The target is a putative pre-16S rRNA nuclease from an unclassified bacterium.

Target sequence: MAKILAIDWGEKKSGLAISDKEARFSFAYALLPSVGLEKEIKKIVKLEEISTVVLGRPRNMDGSLGSQAEKVFKFAEILSKEVNIPIKYEDETGTSSLVKSQMIKEGLHPEKNKDLIDKRAAQLILEGYLNEQNN

Starting nanobody, numbered sequentially along the chain: QVQLQESGGGLVQAGGSLRLSCAASGTISYSNAMGWYRQAPGKEREFVAAITNTGFTNYADSVKGRFTISRDNAKNTVYLQMNSLKPEDTAVYYCAVFVLVPLAGKIKEYWGQGTQVTVSS

Every structure and binding effect described here is a computed prediction, and none has been measured.

## Positions 30 and 98

Do Y30→N and F98→Y strengthen the binder's predicted hold on the target? No, it stays roughly where it was, so the starting design remains the best so far.

In CDR1, N30 still touches the target's L116 but loses tyrosine's packing and hydrogen bond with R120. In CDR3, Y98 keeps an aromatic ring against the target's F25 and F27. The R120 contact looks dispensable, though small shifts elsewhere may mask its loss.

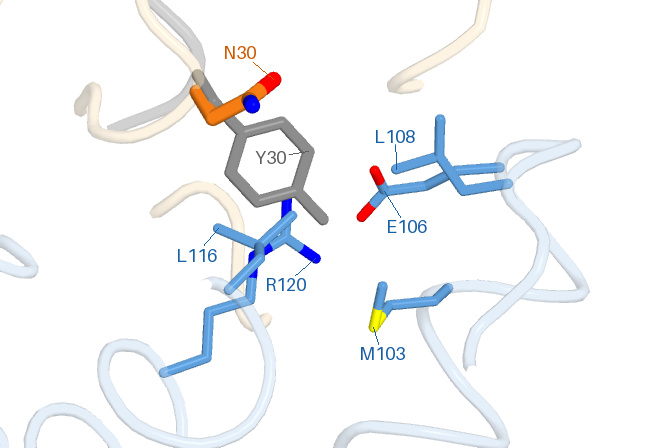
Y30→N near the target's L116 and R120, with the old side chain in gray, the new one in orange and target residues in blue. Throughout, dashed lines are the polar contacts of just the one model drawn; some don't hold up in repeat predictions, and the text doesn't count them.

## Positions 54 and 100

Is the mutant with T54→A and L100→F predicted to bind more strongly? No, it appears to bind far more weakly, and cannot be placed reliably on the target.

In the starting design, T54 of CDR2 hydrogen-bonds to E127 on a target helix, which alanine's side chain cannot do. L100 of CDR3 nestles against the target's I18, F27 and Y29, where a rigid ring may not fit. Either change could be responsible.

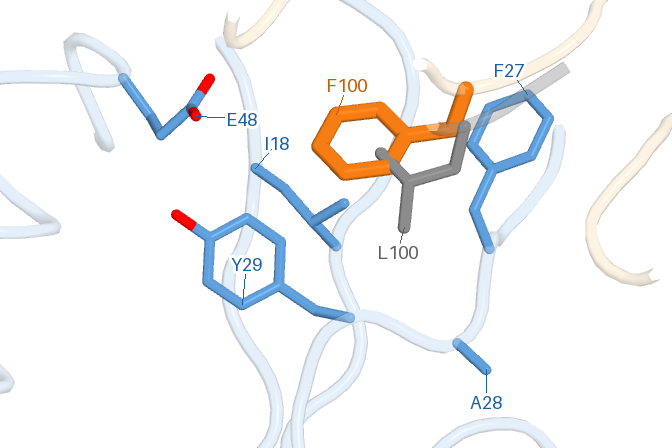
L100→F beside the target's I18, F27 and Y29.

## Positions 52 and 107

Is there any predicted binding benefit from T52→E and I107→P? None, the pair is a liability.

T52 of CDR2 touches the target's F25 and hydrogen-bonds to E127. Glutamate bonds to the target's S26 instead, but puts a negative charge beside E127, which probably repels it. In CDR3, P107 keeps isoleucine's contact with the target's F27 and loses the one with D20.

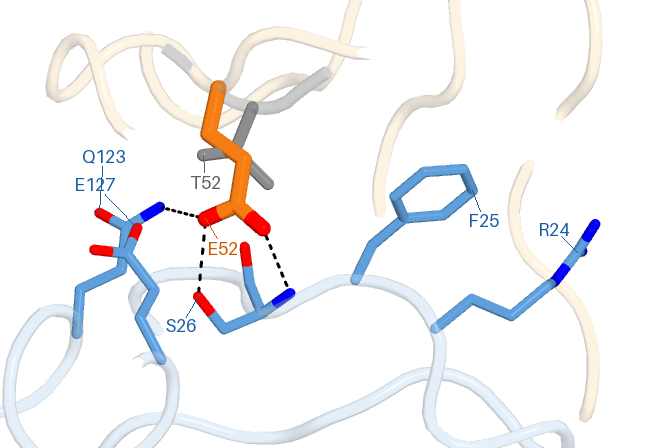
T52→E near the target's F25, S26 and E127.

## Positions 31 and 56

Are S31→R and F56→Y likely to make the binder stickier? Yes, it is predicted to be stickier, and this mutant becomes the best design so far.

In CDR2, Y56 gives up contact with the target's F25 but still lies along E127, L130 and N131, and adds a hydrogen bond to N134. A ring with a polar tip plausibly suits this partly polar helix. In CDR1, R31 keeps serine's hydrogen bond to the target's A28 backbone, although it sits near the similarly charged K119. Their separate contributions are unknown.

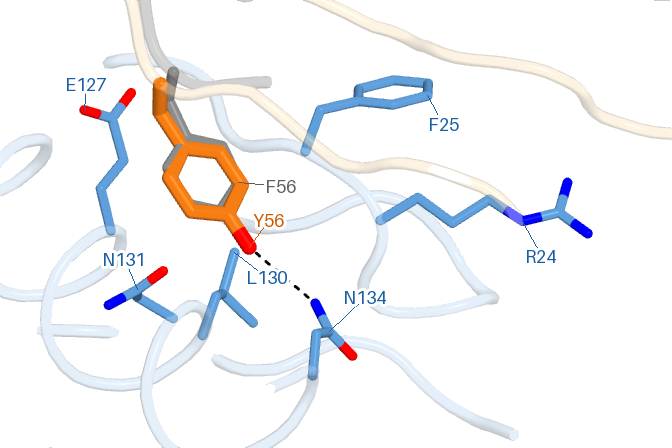
F56→Y alongside the target's E127, L130, N131 and N134.

## Positions 31 and 54

Do R31→K and T54→S strengthen the modelled grip? No, predicted binding gets much weaker.

Both swaps look conservative. Yet K31 loses the bond to the target's A28 backbone while staying near K119, so it seems to keep the cost of a positive charge without the reward. S54 still bonds to the target's E127 but, lacking threonine's methyl group, no longer touches L124.

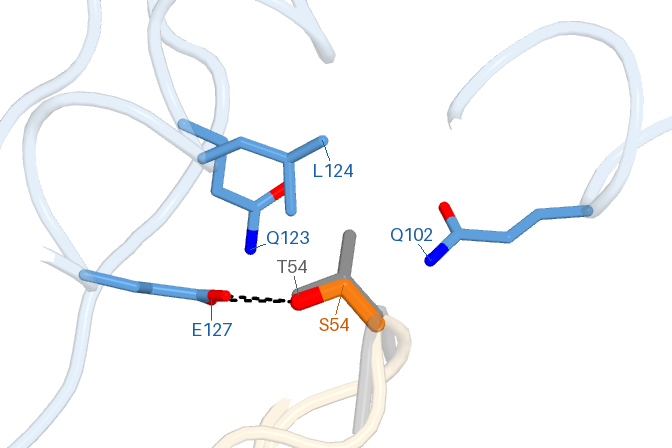
T54→S near the target's L124 and E127.

## Positions 98 and 100

Is the mutant carrying F98→G and L100→Y predicted to bind more tightly? No, it appears far weaker, with no dependable binding position.

Glycine removes the ring that covered the target's F25 and F27, while tyrosine brings extra bulk to where leucine met F27 and Y29. Both mutants with an aromatic residue at 100 fare badly, but each has another mutation that could explain it.

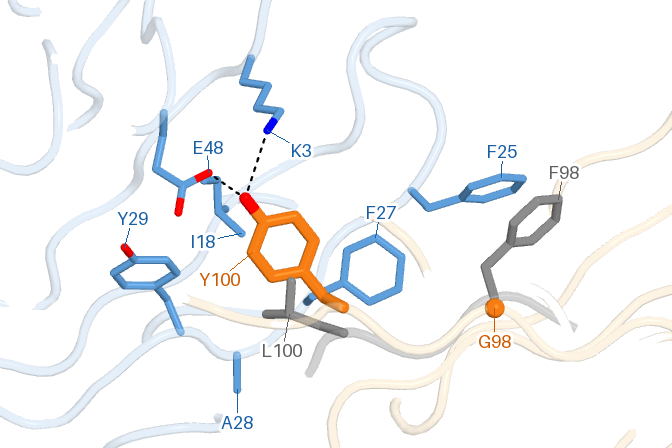
L100→Y and F98→G around the target's F25, F27 and Y29.

## Positions 98 and 103

Does any binding benefit come from F98→H and L103→Y? Yes, a predicted benefit, and both join R31 and Y56 in the best design so far.

H98 keeps a flat ring against the target's F25 and F27. The larger change in contacts is at 103 in CDR3, where leucine made no lasting contact. Tyrosine lies against the target's Y29 and helix residues I44 and L47, while its backbone hydrogen-bonds to Y29 and E48.

The binder's P102 now touches Y29 too, and R31 bonds to that residue's backbone. This suggests that Y103 anchors the loop on a hydrophobic patch, although H98 may share the credit.

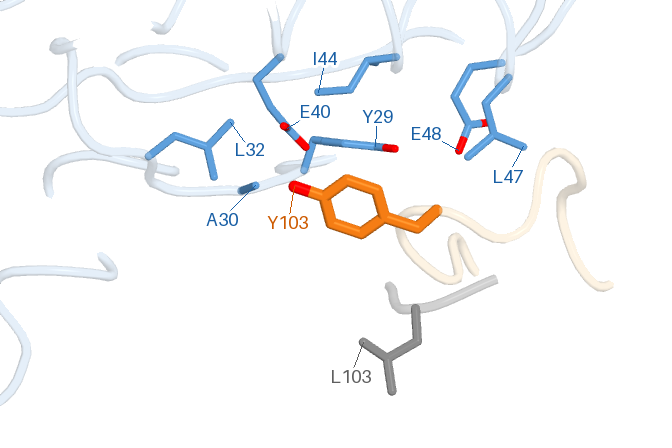
L103→Y by the target's Y29, I44, L47 and E48, with the old binder laid onto the new pose.

## Positions 33 and 52

Should A33→G and T52→I make the binder stickier? No, it is likely much less sticky, and no trustworthy complex emerges.

Glycine removes the methyl group that A33 of CDR1 tucks against the target's F25 and F27. Isoleucine branches like threonine but has no hydroxyl for the target's E127. Both replacements tried at 52 give up that hydrogen bond, hinting that it matters.

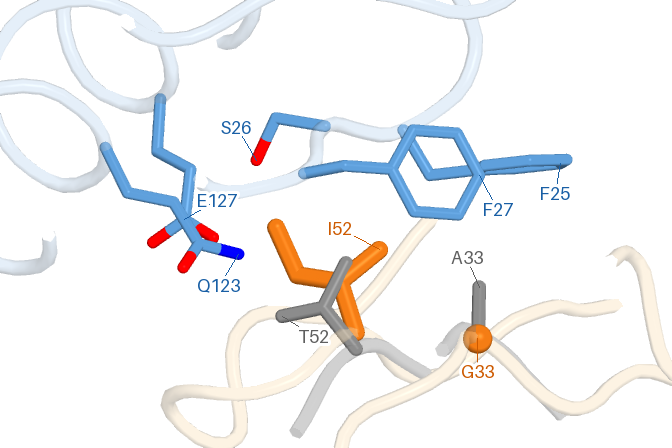
T52→I and A33→G near the target's F25, F27 and E127, with the mutant laid onto the earlier design's pose.

## Positions 31 and 56 revisited

Do R31→S and Y56→F firm up the predicted hold? No, modelled binding gets weaker.

These mutations restore the starting residues. S31 still bonds to the target's A28 backbone but no longer to Y29. F56 stays against the helix, yet loses the hydrogen bond that tyrosine now makes to the target's N131 backbone. Arginine and tyrosine, as a pair, remain preferred with the revised CDR3.

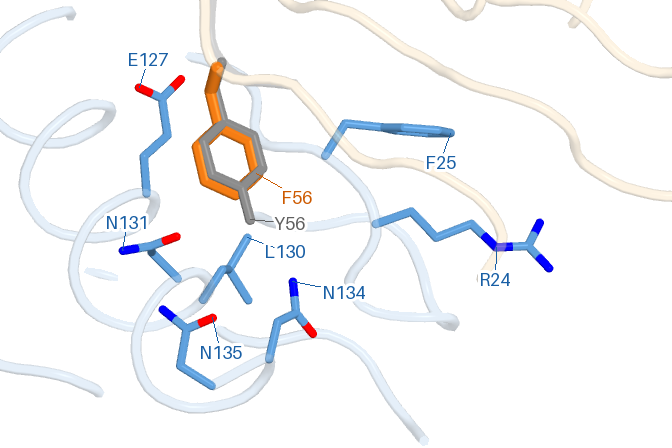
Y56→F beside the target's E127, L130 and N131.

## Positions 103 and 105

Is the mutant with Y103→L and G105→Y predicted to bind more strongly? No, it appears to bind more weakly.

Leucine again finds no stable partner, leaving the target's I44 and L47 without the ring. Further along CDR3, Y105 reaches the target's Y29 but loses glycine's backbone hydrogen bond to E48. Moving the tyrosine along the loop apparently does not reproduce its fit.

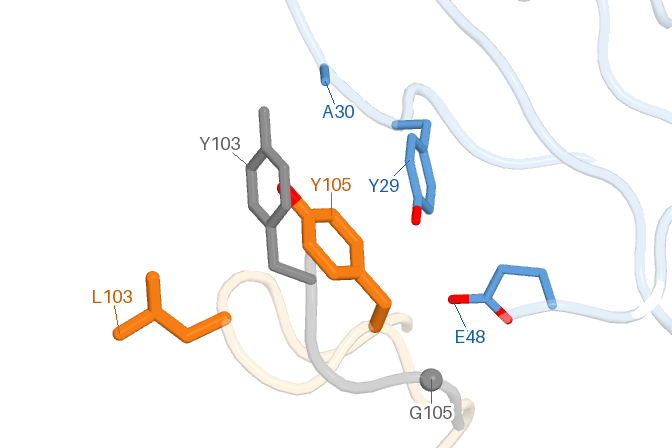
Y103→L and G105→Y near the target's Y29 and E48, with the old binder laid onto the new pose.

## Positions 31 and 103

Can we expect any binding benefit from R31→S and Y103→L? None, together they are a large predicted liability.

S31 retains only its bond to the target's A28 backbone, L103 makes no consistent contact, and the binder's P102 comes away from the target's Y29. CDR1 and CDR3 both let go of Y29 at these positions, which may explain the size of the drop.

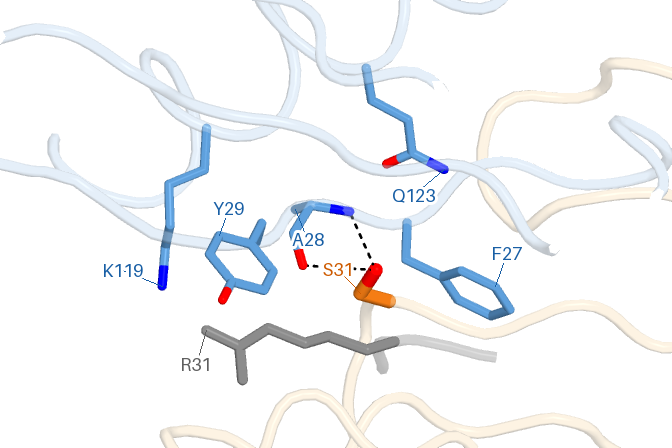
R31→S near the target's A28, Y29 and K119.

## Positions 33 and 56

Are A33→V and Y56→G likely to make the binder cling better? No, it is predicted to be far less sticky.

V33 keeps alanine's contacts with the target's F25 and F27, though the binder's T52 loses touch with F25. G56 only grazes the target's E127 and abandons N131. The missing ring is the more obvious cost, but crowding by valine cannot be excluded.

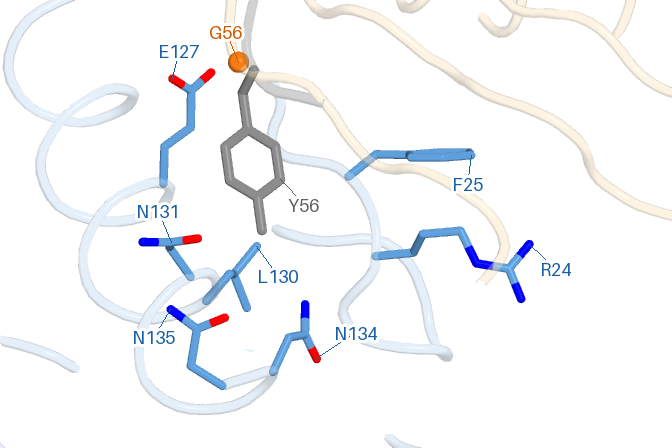
Y56→G beside the target's E127 and N131.

## Positions 58 and 103

Do N58→G and Y103→G strengthen the computed interaction? No, predicted binding gets much weaker.

N58 of CDR2 rests against R24 in a target loop and hydrogen-bonds to its backbone, and glycine does neither. G103 keeps a backbone bond to the target's Y29 but has no side chain to cover Y29, I44 or L47. The binder's H98 also slips off the target's F27, suggesting wider loosening.

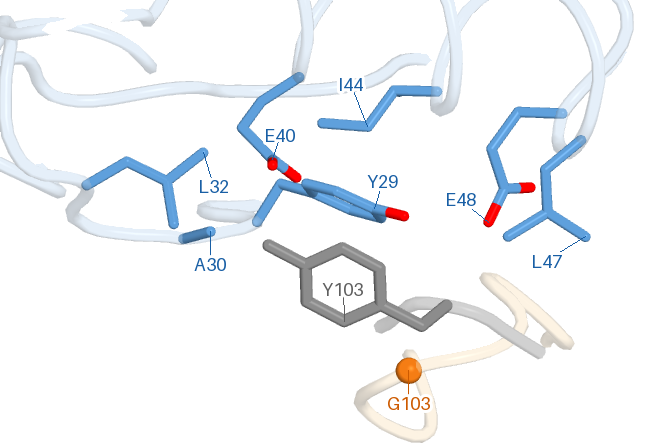
Y103→G near the target's Y29, I44, L47 and E48.

## Positions 31 and 103 revisited

Is the mutant combining R31→M and Y103→G predicted to bind better? No, it appears to bind far more weakly.

Methionine removes the positive charge near the target's K119 and still touches A28, but the hydrogen bonds to the A28 and Y29 backbone disappear. G103 now has no persistent contact, and the binder's G105 loses its bond to the target's E48. Any relief from repulsion seems to be outweighed.

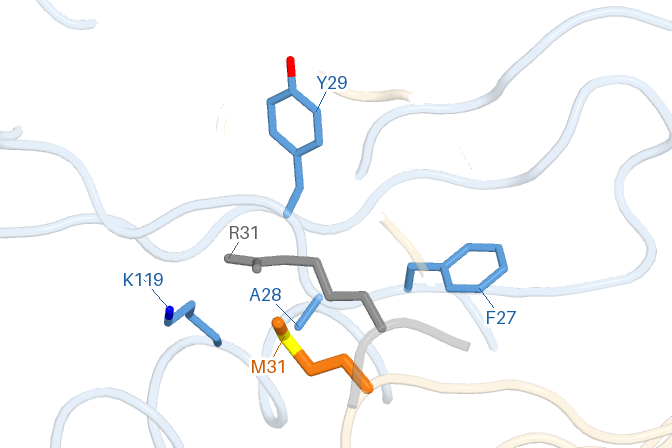
R31→M near the target's A28, Y29 and K119.

## Positions 56 and 105

Is any binding benefit predicted from Y56→S and G105→V? None, they are a severe liability, and the binder's placement becomes uncertain.

Serine keeps a hydroxyl but is probably too short to replace tyrosine along the target's E127 and N131. Valine restricts the backbone where glycine bonded to the target's E48. Without a reliable structure, both explanations are tentative.

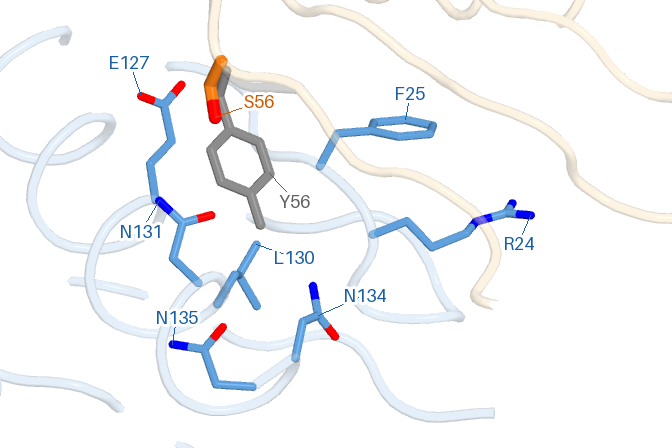
Y56→S near the target's E127 and N131.

## Positions 31 and 105

Would R31→Q and G105→W make the binder stickier? No, it is predicted to be less sticky.

Q31 preserves the contact and backbone bond with the target's A28, but not the bond to Y29. W105, like Y105 earlier, trades the hydrogen bond with the target's E48 for contact with Y29. The binder's L100 also loses the target's I18, so the bulky ring may be displacing CDR3.

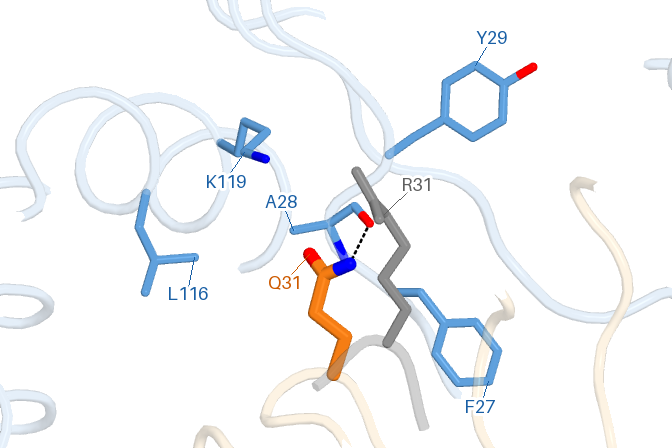
R31→Q near the target's A28, Y29 and K119.

## What this target wants

The best design overall carries S31→R, F56→Y, F98→H and L103→Y. It has a confidently modelled interface and is predicted to bind far better than the starting nanobody.

Final sequence: QVQLQESGGGLVQAGGSLRLSCAASGTISYRNAMGWYRQAPGKEREFVAAITNTGYTNYADSVKGRFTISRDNAKNTVYLQMNSLKPEDTAVYYCAVHVLVPYAGKIKEYWGQGTQVTVSS

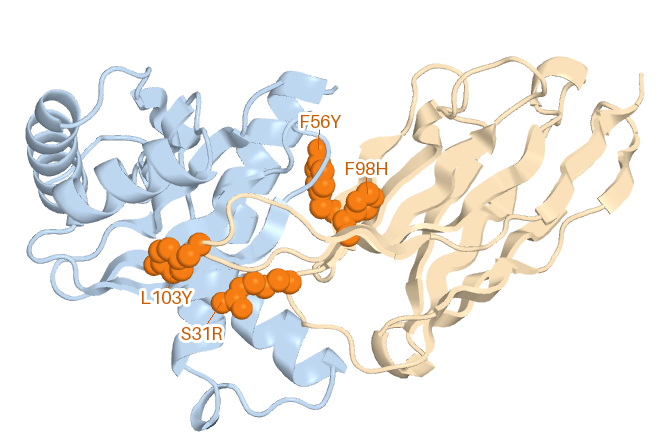
The final complex, with the target in pale blue, the binder in pale orange and side chains that differ from the start as orange spheres.

Because mutations come in pairs, preferences at single positions are inferences. The predictions favor covering the target's F25, F27 and Y29 with a small residue at binder position 33, a ring at 98 and leucine at 100. Tyrosine at 103 extends that cover to the target's I44 and L47, and glycine at 105 leaves the backbone able to bond to E48.

Polar contacts surround this core. The predictions favor threonines at 52 and 54 for the target's E127, tyrosine at 56 along the same helix, and asparagine at 58 for the R24 backbone. Arginine at 31 bonds to the A28 and Y29 backbone and is favored despite the nearby K119.

They disfavor a negative charge beside the target's E127, small residues at binder positions 56 and 103, and added bulk at 100 or 105. Even swaps between similar residues deserve care here when they cost a hydrogen bond or a methyl group's contact.